Engineer: The target is a nucleotidyltransferase substrate binding protein from Megasphaera. Its site is mostly helical, with a few loop residues, and the binder is a nanobody.

Target sequence: MKTIDLFSQGLNDFSSLQKEDLSNVFILHGIVHWFMDEFDLGQQVFRDYLSESNPSLAISLTPKELILDAYERHLFVDESVWLSMLKDRYRPDCTEPVEEKVQRITRYYVPAFESMIEALEN

Starting nanobody: QVQLVESGGGLVQAGGSLRLSCAASGYGSRVAWVGWFRQAPGKEREGVAAMLSIGDSLLYADSVKGRFTISRDKGKNTVYLQMDSLKPEDTATYYCAAFVRDRGRGFYFQWGQGTQVTVSS

In silico complex, binder last:
């Protein structure tokens, strides 16, 4: 199963996660985990695309460099949003209430994942 | 499909201790996050403790902080809940739960069948 297929499946599963009791902070932490896993899949999609033309570079790029390269290749639209995701993935603010993280995921990150899928389908 | 099986419940006097276990079976699925919930008669199910994937972080409900400890045995794919200084209000059915990534079924929240803990005064 290709990485893009796994990413698309994970994005489709998000609506099912929203049917859980979102007033329960334990469930909200599960959604944050979903985001981290989905973001990692998105990064791997970018790496797979680069690997087709430049396998050595695909292996060597840092996560930030990979996002910038993918943006230049028009694999996604929301550069500033993906850089914000990168911060949440690798340097999360441990003092931030999880409700605010889930709101950011739902309002900004999920639409950015959807935009990436649309960009790749064209 | 992953099955979660709780064990270790029982009857204990107030101030005593119990250790609950949650074993995952049905290999071939990814268990991404594991936690403990409980439900007392006539009450809604509440979260008790969880192991978060980020930085080995742990989450506890305020009512159990300092008394309960969640841990994991890497070799046995088993999660434990050590419950010390037990109180009558801790009496409940305890469930383990997990977020599971299963390529055939997708990403979902899986519940165990529960184990009874009864704390007598």
């Amino acid at each position: 199963m290709k990485t893009i297929d796994l990413f698309s499946q994970g994005l489709n599963d998000f609506s099912s996660l929203q049917k859980e009791d979102l007033s329960n902070v334990f469930i909200l932490h599960g959604i944050v985990h979903w985001f981290m896993d989905e973001f990692d899949l998105g990064q791997q999609v970018f790496r797979d695309y680069l690997s087709e033309s430049n396998p050595s570079l695909a292996i060597s790029l840092t996560p930030k460099e990979l996002i910038l390269d993918a943006y230049e290749r028009h694999l996604f639209v929301d550069e500033s949003v993906w850089l914000s995701m990168l911060k949440d993935r690798y340097r999360p603010d441990c003092t931030e209430p999880v409700e605010e993280k889930v709101q950011r995921i739902t309002r900004y990150y999920v639409p950015a994942f959807e935009s990436m899928i649309e960009a790749l389908e064209n | 499909q992953v099955q979660l099986v709780e064990s270790g419940g029982g009857l204990v006097q107030a101030g005593g201790s119990l250790r609950l276990s949650c074993a995952a079976s049905g290999y071939g699925s990814r268990v991404a996050w594991v936690g403990w919930f409980r439900q007392a008669p006539g009450k809604e199910r509440e979260g008790v403790a969880a192991m978060l994937s980020i930085g080995d972080s742990l989450l506890y409900a305020d009512s159990v902080k300092g008394r309960f400890t969640i841990s994991r045995d890497k070799g046995k794919n088993t999660v434990y809940l050590q419950m010390d200084s037990l109180k009558p209000e801790d009496t409940a059915t305890y469930y383990c739960a997990a977020f599971v990534r299963d390529r055939g079924r997708g990403f979902y929240f899986q519940w165990g069948q529960g184990t009874q803990v009864t704390v007598s005064s």

Analyst: Structures and outcomes here are all model predictions, so experiments could show otherwise. Numbering runs sequentially along each chain, not by an antibody scheme.

Engineer: The first candidate makes A32P in the nanobody's CDR1 and F99R in CDR3. What happens?

Analyst: The starting design has no reliable placement, so neither old residue has assignable contacts. Predicted affinity decreases. The candidate also lacks a dependable pose, leaving the drop unexplained, and both substitutions are discarded.

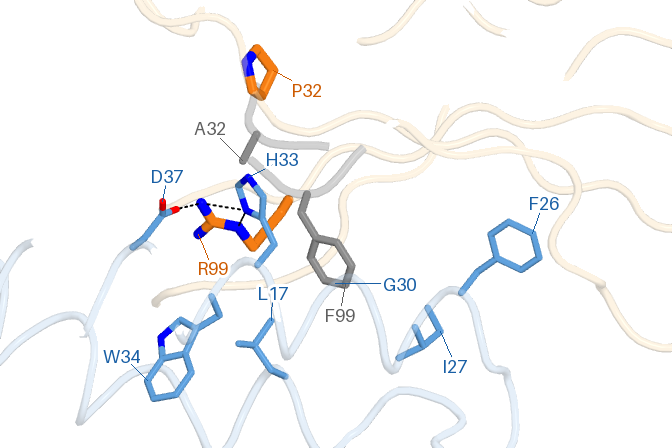
F99R and A32P near target Phe26, His33 and Trp34, with old side chains gray, new ones orange and target residues blue. Only one of the repeated predictions is pictured each time, with dashes for its possible hydrogen bonds; a bond that most other predictions lack is treated as absent in the text.

Engineer: What about W33V in CDR1, with F99I and R101K in CDR3?

Analyst: The old contacts are again unknown. Predicted affinity is about the same and the placement remains uncertain, so the starting design stays.

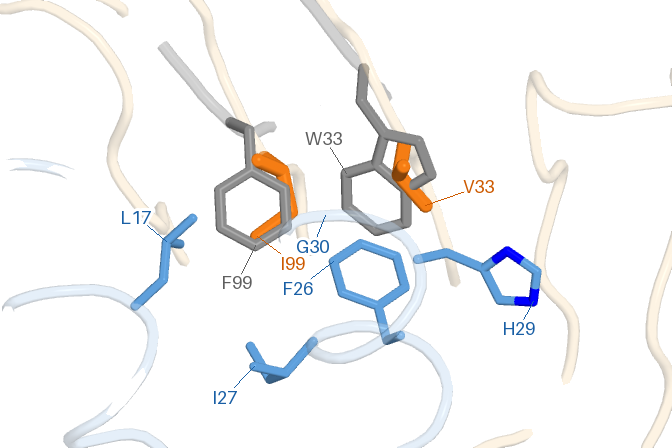
F99I and W33V near target Leu17, Phe26, Ile27, His29 and Gly30.

Engineer: And I54M in CDR2?

Analyst: Ile54 has no known partner either. By the model, this candidate is about as likely to bind. No trustworthy pose emerges, and isoleucine stays.

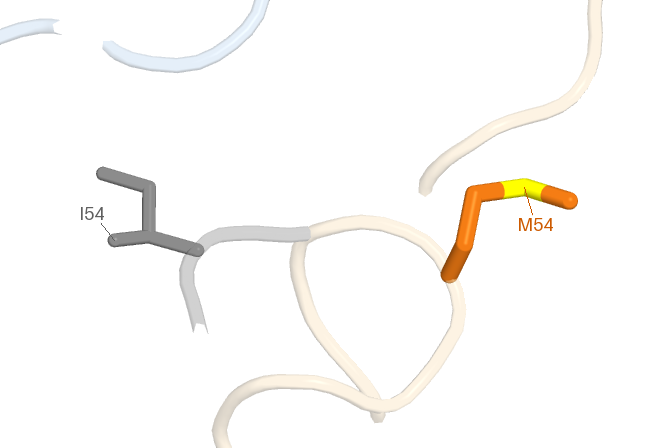
I54M, with the old binder overlaid on the new pose and no target residue close enough to draw.

Engineer: What does F107W in CDR3 do?

Analyst: Phe107 likewise has no defined contacts. Predicted affinity increases greatly, making this the best design so far. The nanobody now settles into a pose, with Trp107 against target Asp13, Trp34 and Asp37. Its backbone hydrogen-bonds to Asp13 and its side chain to Asp37. The larger ring and its NH donor probably help establish this placement.

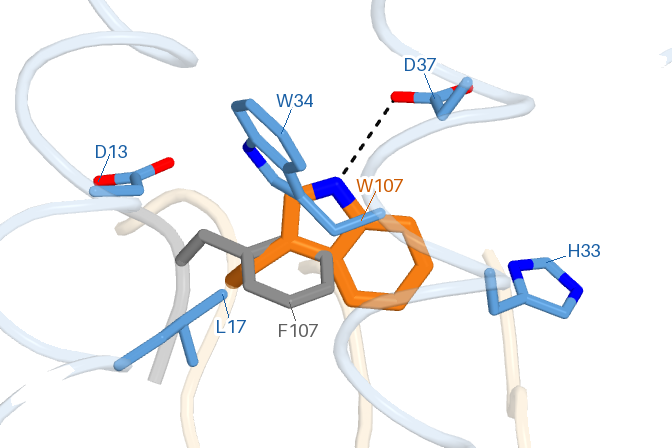
F107W among target Asp13, Leu17, His33, Trp34 and Asp37.

Engineer: Building on that, what about A97W, R105D and G106R, all in CDR3?

Analyst: Ala97 has no consistent contact, while Arg105 and Gly106 only graze target Gln9 and Asp13. The modelled interaction gets much stronger, and all three carry forward. Trp97 lies against target Phe26 and Ile27, Asp105 against Leu6, and Arg106 against Gln9 and Asp13. Binder Phe37 also reaches Ile27, although binder Arg30 loses its salt bridge to Asp37. Covering a hydrophobic patch and bringing positive charge toward Asp13 may both help, but their effects aren't separated here.

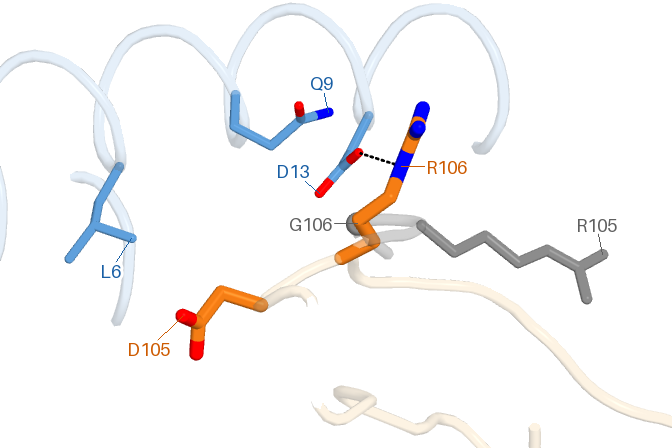
R105D and G106R near target Leu6, Gln9 and Asp13, with the old binder overlaid on the new pose.

Engineer: So Asp105 rests on target Leu6. What happens with D105N?

Analyst: Predicted affinity is higher, and this becomes the best design so far. Asn105 still touches Leu6, and the backbone of binder Gly104 gains a hydrogen bond to target Gln9. A neutral amide may suit the surroundings of acidic target Asp13 better than another negative charge.

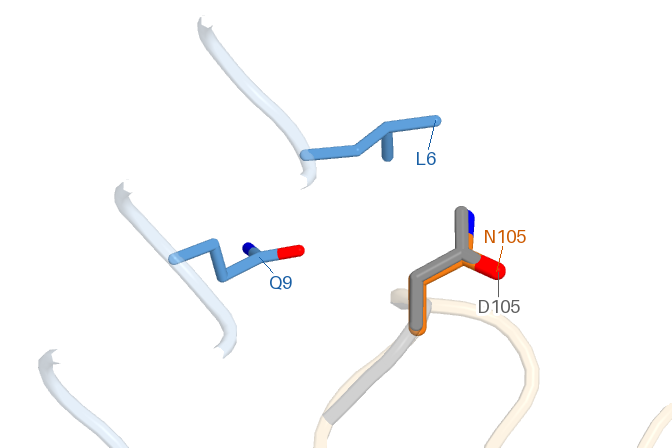
D105N beside target Leu6 and Gln9.

Engineer: How about W97A with F109L, also in CDR3?

Analyst: Trp97 covers target Phe26 and Ile27, and Phe109 sits against Leu17, Glu20, Ile27 and Gly30. Predicted affinity decreases sharply, so neither is kept. Ala97 makes no lasting contact, Leu109 only brushes Glu20 and Ile27, and binder Phe37 leaves Ile27. The smaller side chains probably leave hydrophobic surface uncovered.

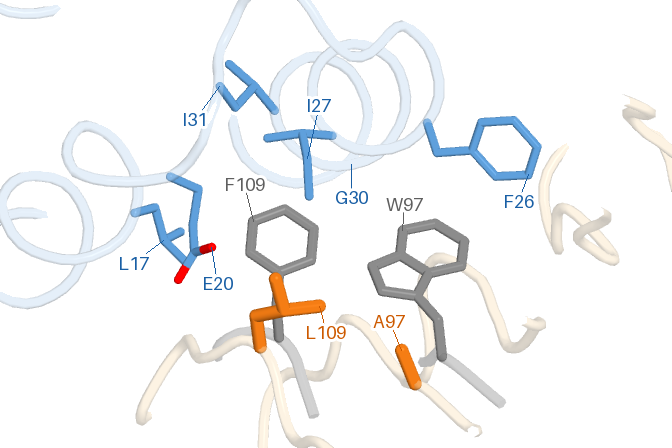
F109L and W97A near target Leu17, Glu20, Phe26 and Ile27.

Engineer: And F109L alone, replacing the ring that touches target Leu17, Glu20, Ile27 and Gly30?

Analyst: The modelled interaction gets weaker, and Phe109 stays. Leu109 retains only Glu20, and binder Trp107 loses its hydrogen bond to target Asp37. Leucine seems too small for this space. The loss is milder than with W97A included, suggesting that Trp97 makes its own contribution.

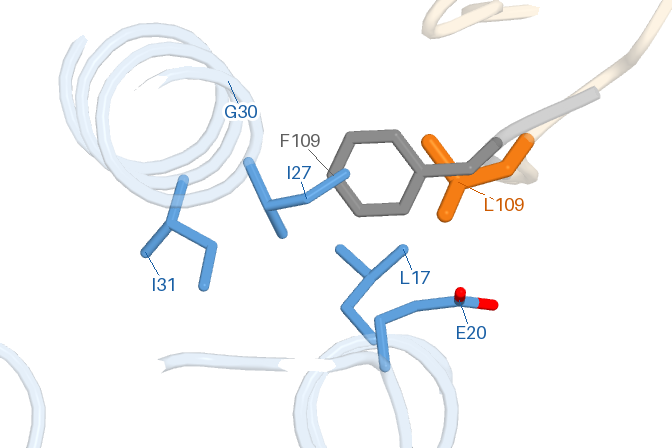
F109L near target Leu17, Glu20, Ile27, Gly30 and Ile31.

Engineer: What does L52V in CDR2 change?

Analyst: Leu52 only skims target His33. Predicted affinity is essentially unchanged, so leucine stays. Val52 skims the same residue, and although some contacts shift elsewhere, this position appears peripheral.

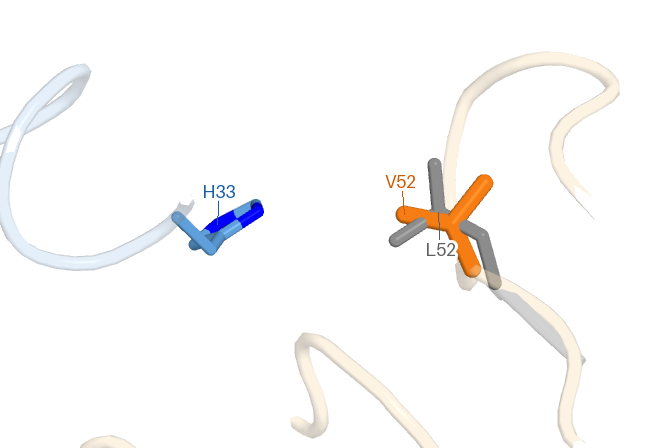
L52V beside target His33.

Engineer: Suppose N105S, R106Q and W107Y come together.

Analyst: Asn105 touches target Leu6, and Arg106 meets Gln9 and forms a salt bridge with Asp13. Trp107 contacts Asp13, His33, Trp34 and Asp37. By the model, this candidate is far less likely to bind, and it is set aside. The Ser105 backbone bonds to Gln9, but Gln106 loses the salt bridge, and Tyr107 packs broadly without the hydrogen bond to Asp37. Those polar losses may matter, though no single substitution can be blamed.

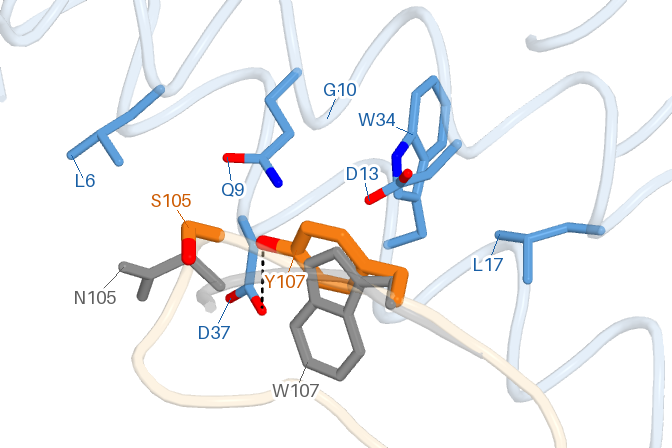
W107Y and N105S near target Leu6, Gln9, Asp13, Trp34 and Asp37.

Engineer: What about A50P in CDR2 with F109V?

Analyst: Ala50 rests on target Phe26, while Phe109 spans Leu17, Glu20, Ile27 and Gly30. Predicted affinity is much lower, so both are dropped. Pro50 hardly reaches Phe26, and Val109 loses Leu17 and Gly30. Valine probably underfills the space, as leucine does, and proline may also strain the backbone.

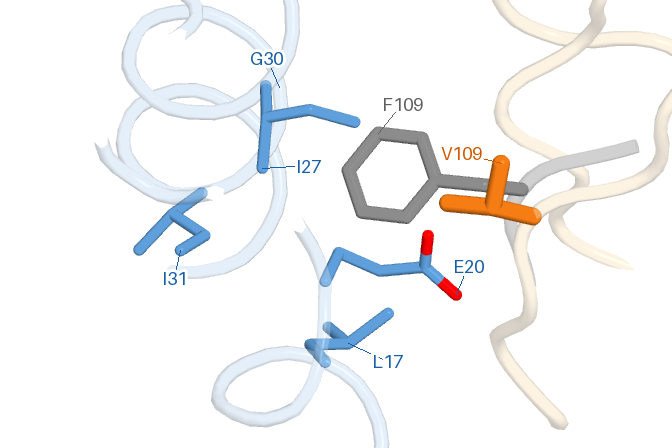
F109V near target Leu17, Glu20, Ile27, Gly30 and Ile31.

Engineer: How does F99Y with W107F fare?

Analyst: Phe99 lies against target Leu17, Gly30, His33 and Trp34. Trp107 shares His33 and Trp34 and hydrogen-bonds to Asp13 and Asp37. Predicted affinity holds roughly level, and the best design so far stands. The pose shifts: Phe107 makes only glancing contact, while Tyr99 meets His33, Trp34 and Asp37, and binder Trp33 and Trp97 gain packing. The rearrangement may compensate, so Trp107 does not look essential in every setting.

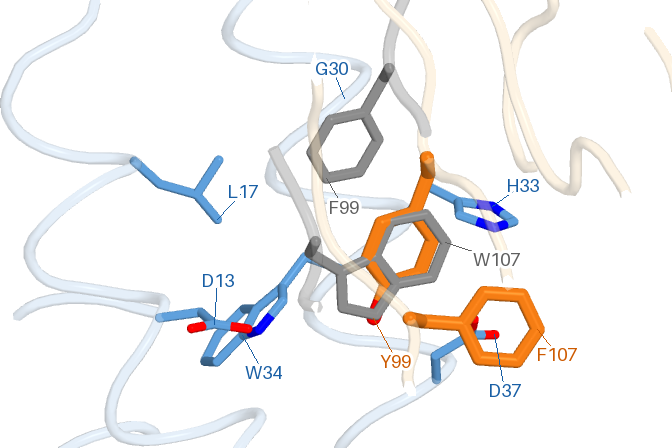
F99Y and W107F near target Asp13, His33, Trp34 and Asp37.

Engineer: And A32G, G104R and F109Y?

Analyst: Ala32 touches target His33, the Gly104 backbone bonds to Gln9, and Phe109 fills its place between Leu17 and Gly30. The modelled interaction gets far weaker, and none is kept. Gly32 and Arg104 scarcely reach their partners, and the Gln9 bond disappears. Tyr109 loses Gly30 but keeps its other packing and hydrogen-bonds to the target's Ile27 backbone. Any of the three could be responsible.

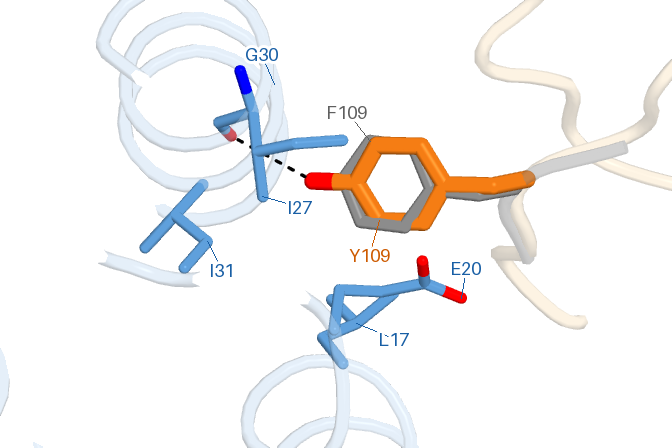
F109Y near target Leu17, Glu20, Ile27, Gly30 and Ile31.

Engineer: What happens with W97F and F99P?

Analyst: Trp97 covers target Phe26 and Ile27, and Phe99 covers Leu17, Gly30, His33 and Trp34. Predicted affinity decreases, so both old residues stay. Phe97 holds only Ile27, and Pro99 only Gly30. Reduced hydrophobic coverage is a likely cause, and proline could also reshape CDR3.

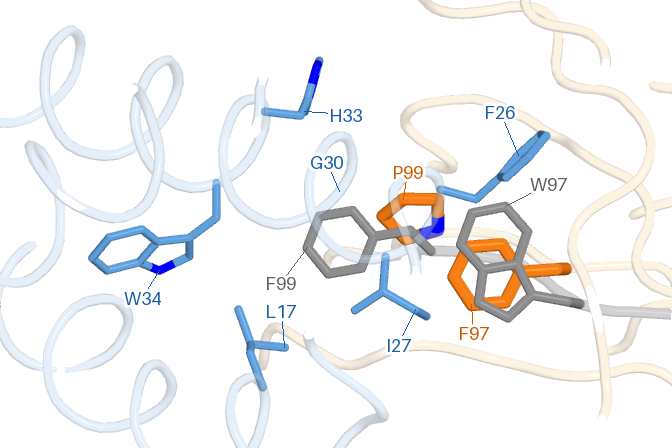
F99P and W97F near target Leu17, Phe26, Ile27, Gly30, His33 and Trp34.

Engineer: What about A32I with F109W?

Analyst: Ala32 touches target His33, and Phe109 contacts Leu17, Glu20, Ile27 and Gly30. Predicted affinity increases, and both are kept. Ile32 stays on His33. Trp109 retains the old contacts, adds target Ile31 and hydrogen-bonds to the Leu17 backbone. Binder Asn105 gains bonds to the backbones of target Leu6 and Gly10, though Phe99 loses its contact with His33. The indole plausibly fills the space better, but Ile32 may share the credit.

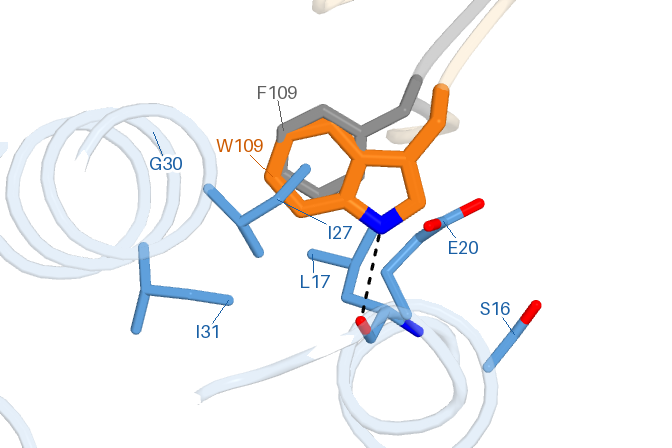
F109W near target Ser16, Leu17, Glu20, Ile27, Gly30 and Ile31.

Engineer: Which design is best overall?

Analyst: That last candidate, which differs from the start by A32I, A97W, R105N, G106R, F107W and F109W. Its predicted affinity is far higher, and its interface is modelled with confidence.

Final nanobody: QVQLVESGGGLVQAGGSLRLSCAASGYGSRVIWVGWFRQAPGKEREGVAAMLSIGDSLLYADSVKGRFTISRDKGKNTVYLQMDSLKPEDTATYYCWAFVRDRGNRWYWQWGQGTQVTVSS

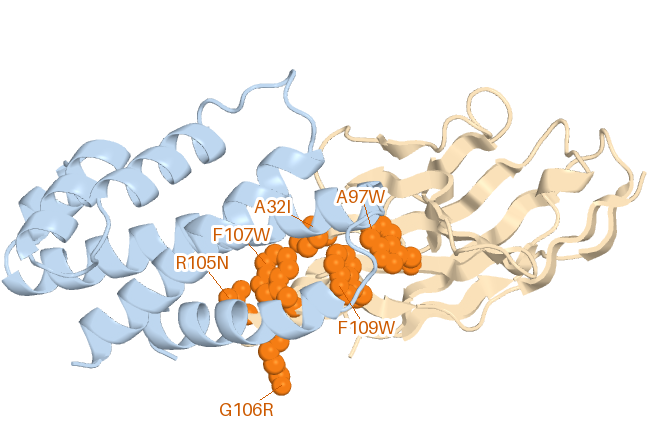
The final complex, with the target pale blue, the binder pale orange and side chains that differ from the start as orange spheres.

Engineer: So what does this target want from a binder?

Analyst: The predictions favor large aromatics in CDR3. Trp97 covers target Phe26 and Ile27, and Phe99 covers Leu17, Gly30 and Trp34. Trp107 lies between Asp13 and Asp37, while Trp109 reaches Leu17, Ile27 and Ile31. Around them, binder Ile32, Trp33, Ala50 and Leu59 add packing, as do framework Phe37 and Trp111.

At the acidic edge, they favor neutral Asn105 over aspartate. Positive charge also appears to suit this region, with binder Arg101 pairing with target Asp37 and Arg106 resting on Gln9, although neither arginine's effect is isolated.

They argue against shrinking binder positions 97 and 109. Every candidate that introduces proline has lower predicted affinity, though always alongside another substitution, while the conservative changes at 52 and 54 make little predicted difference.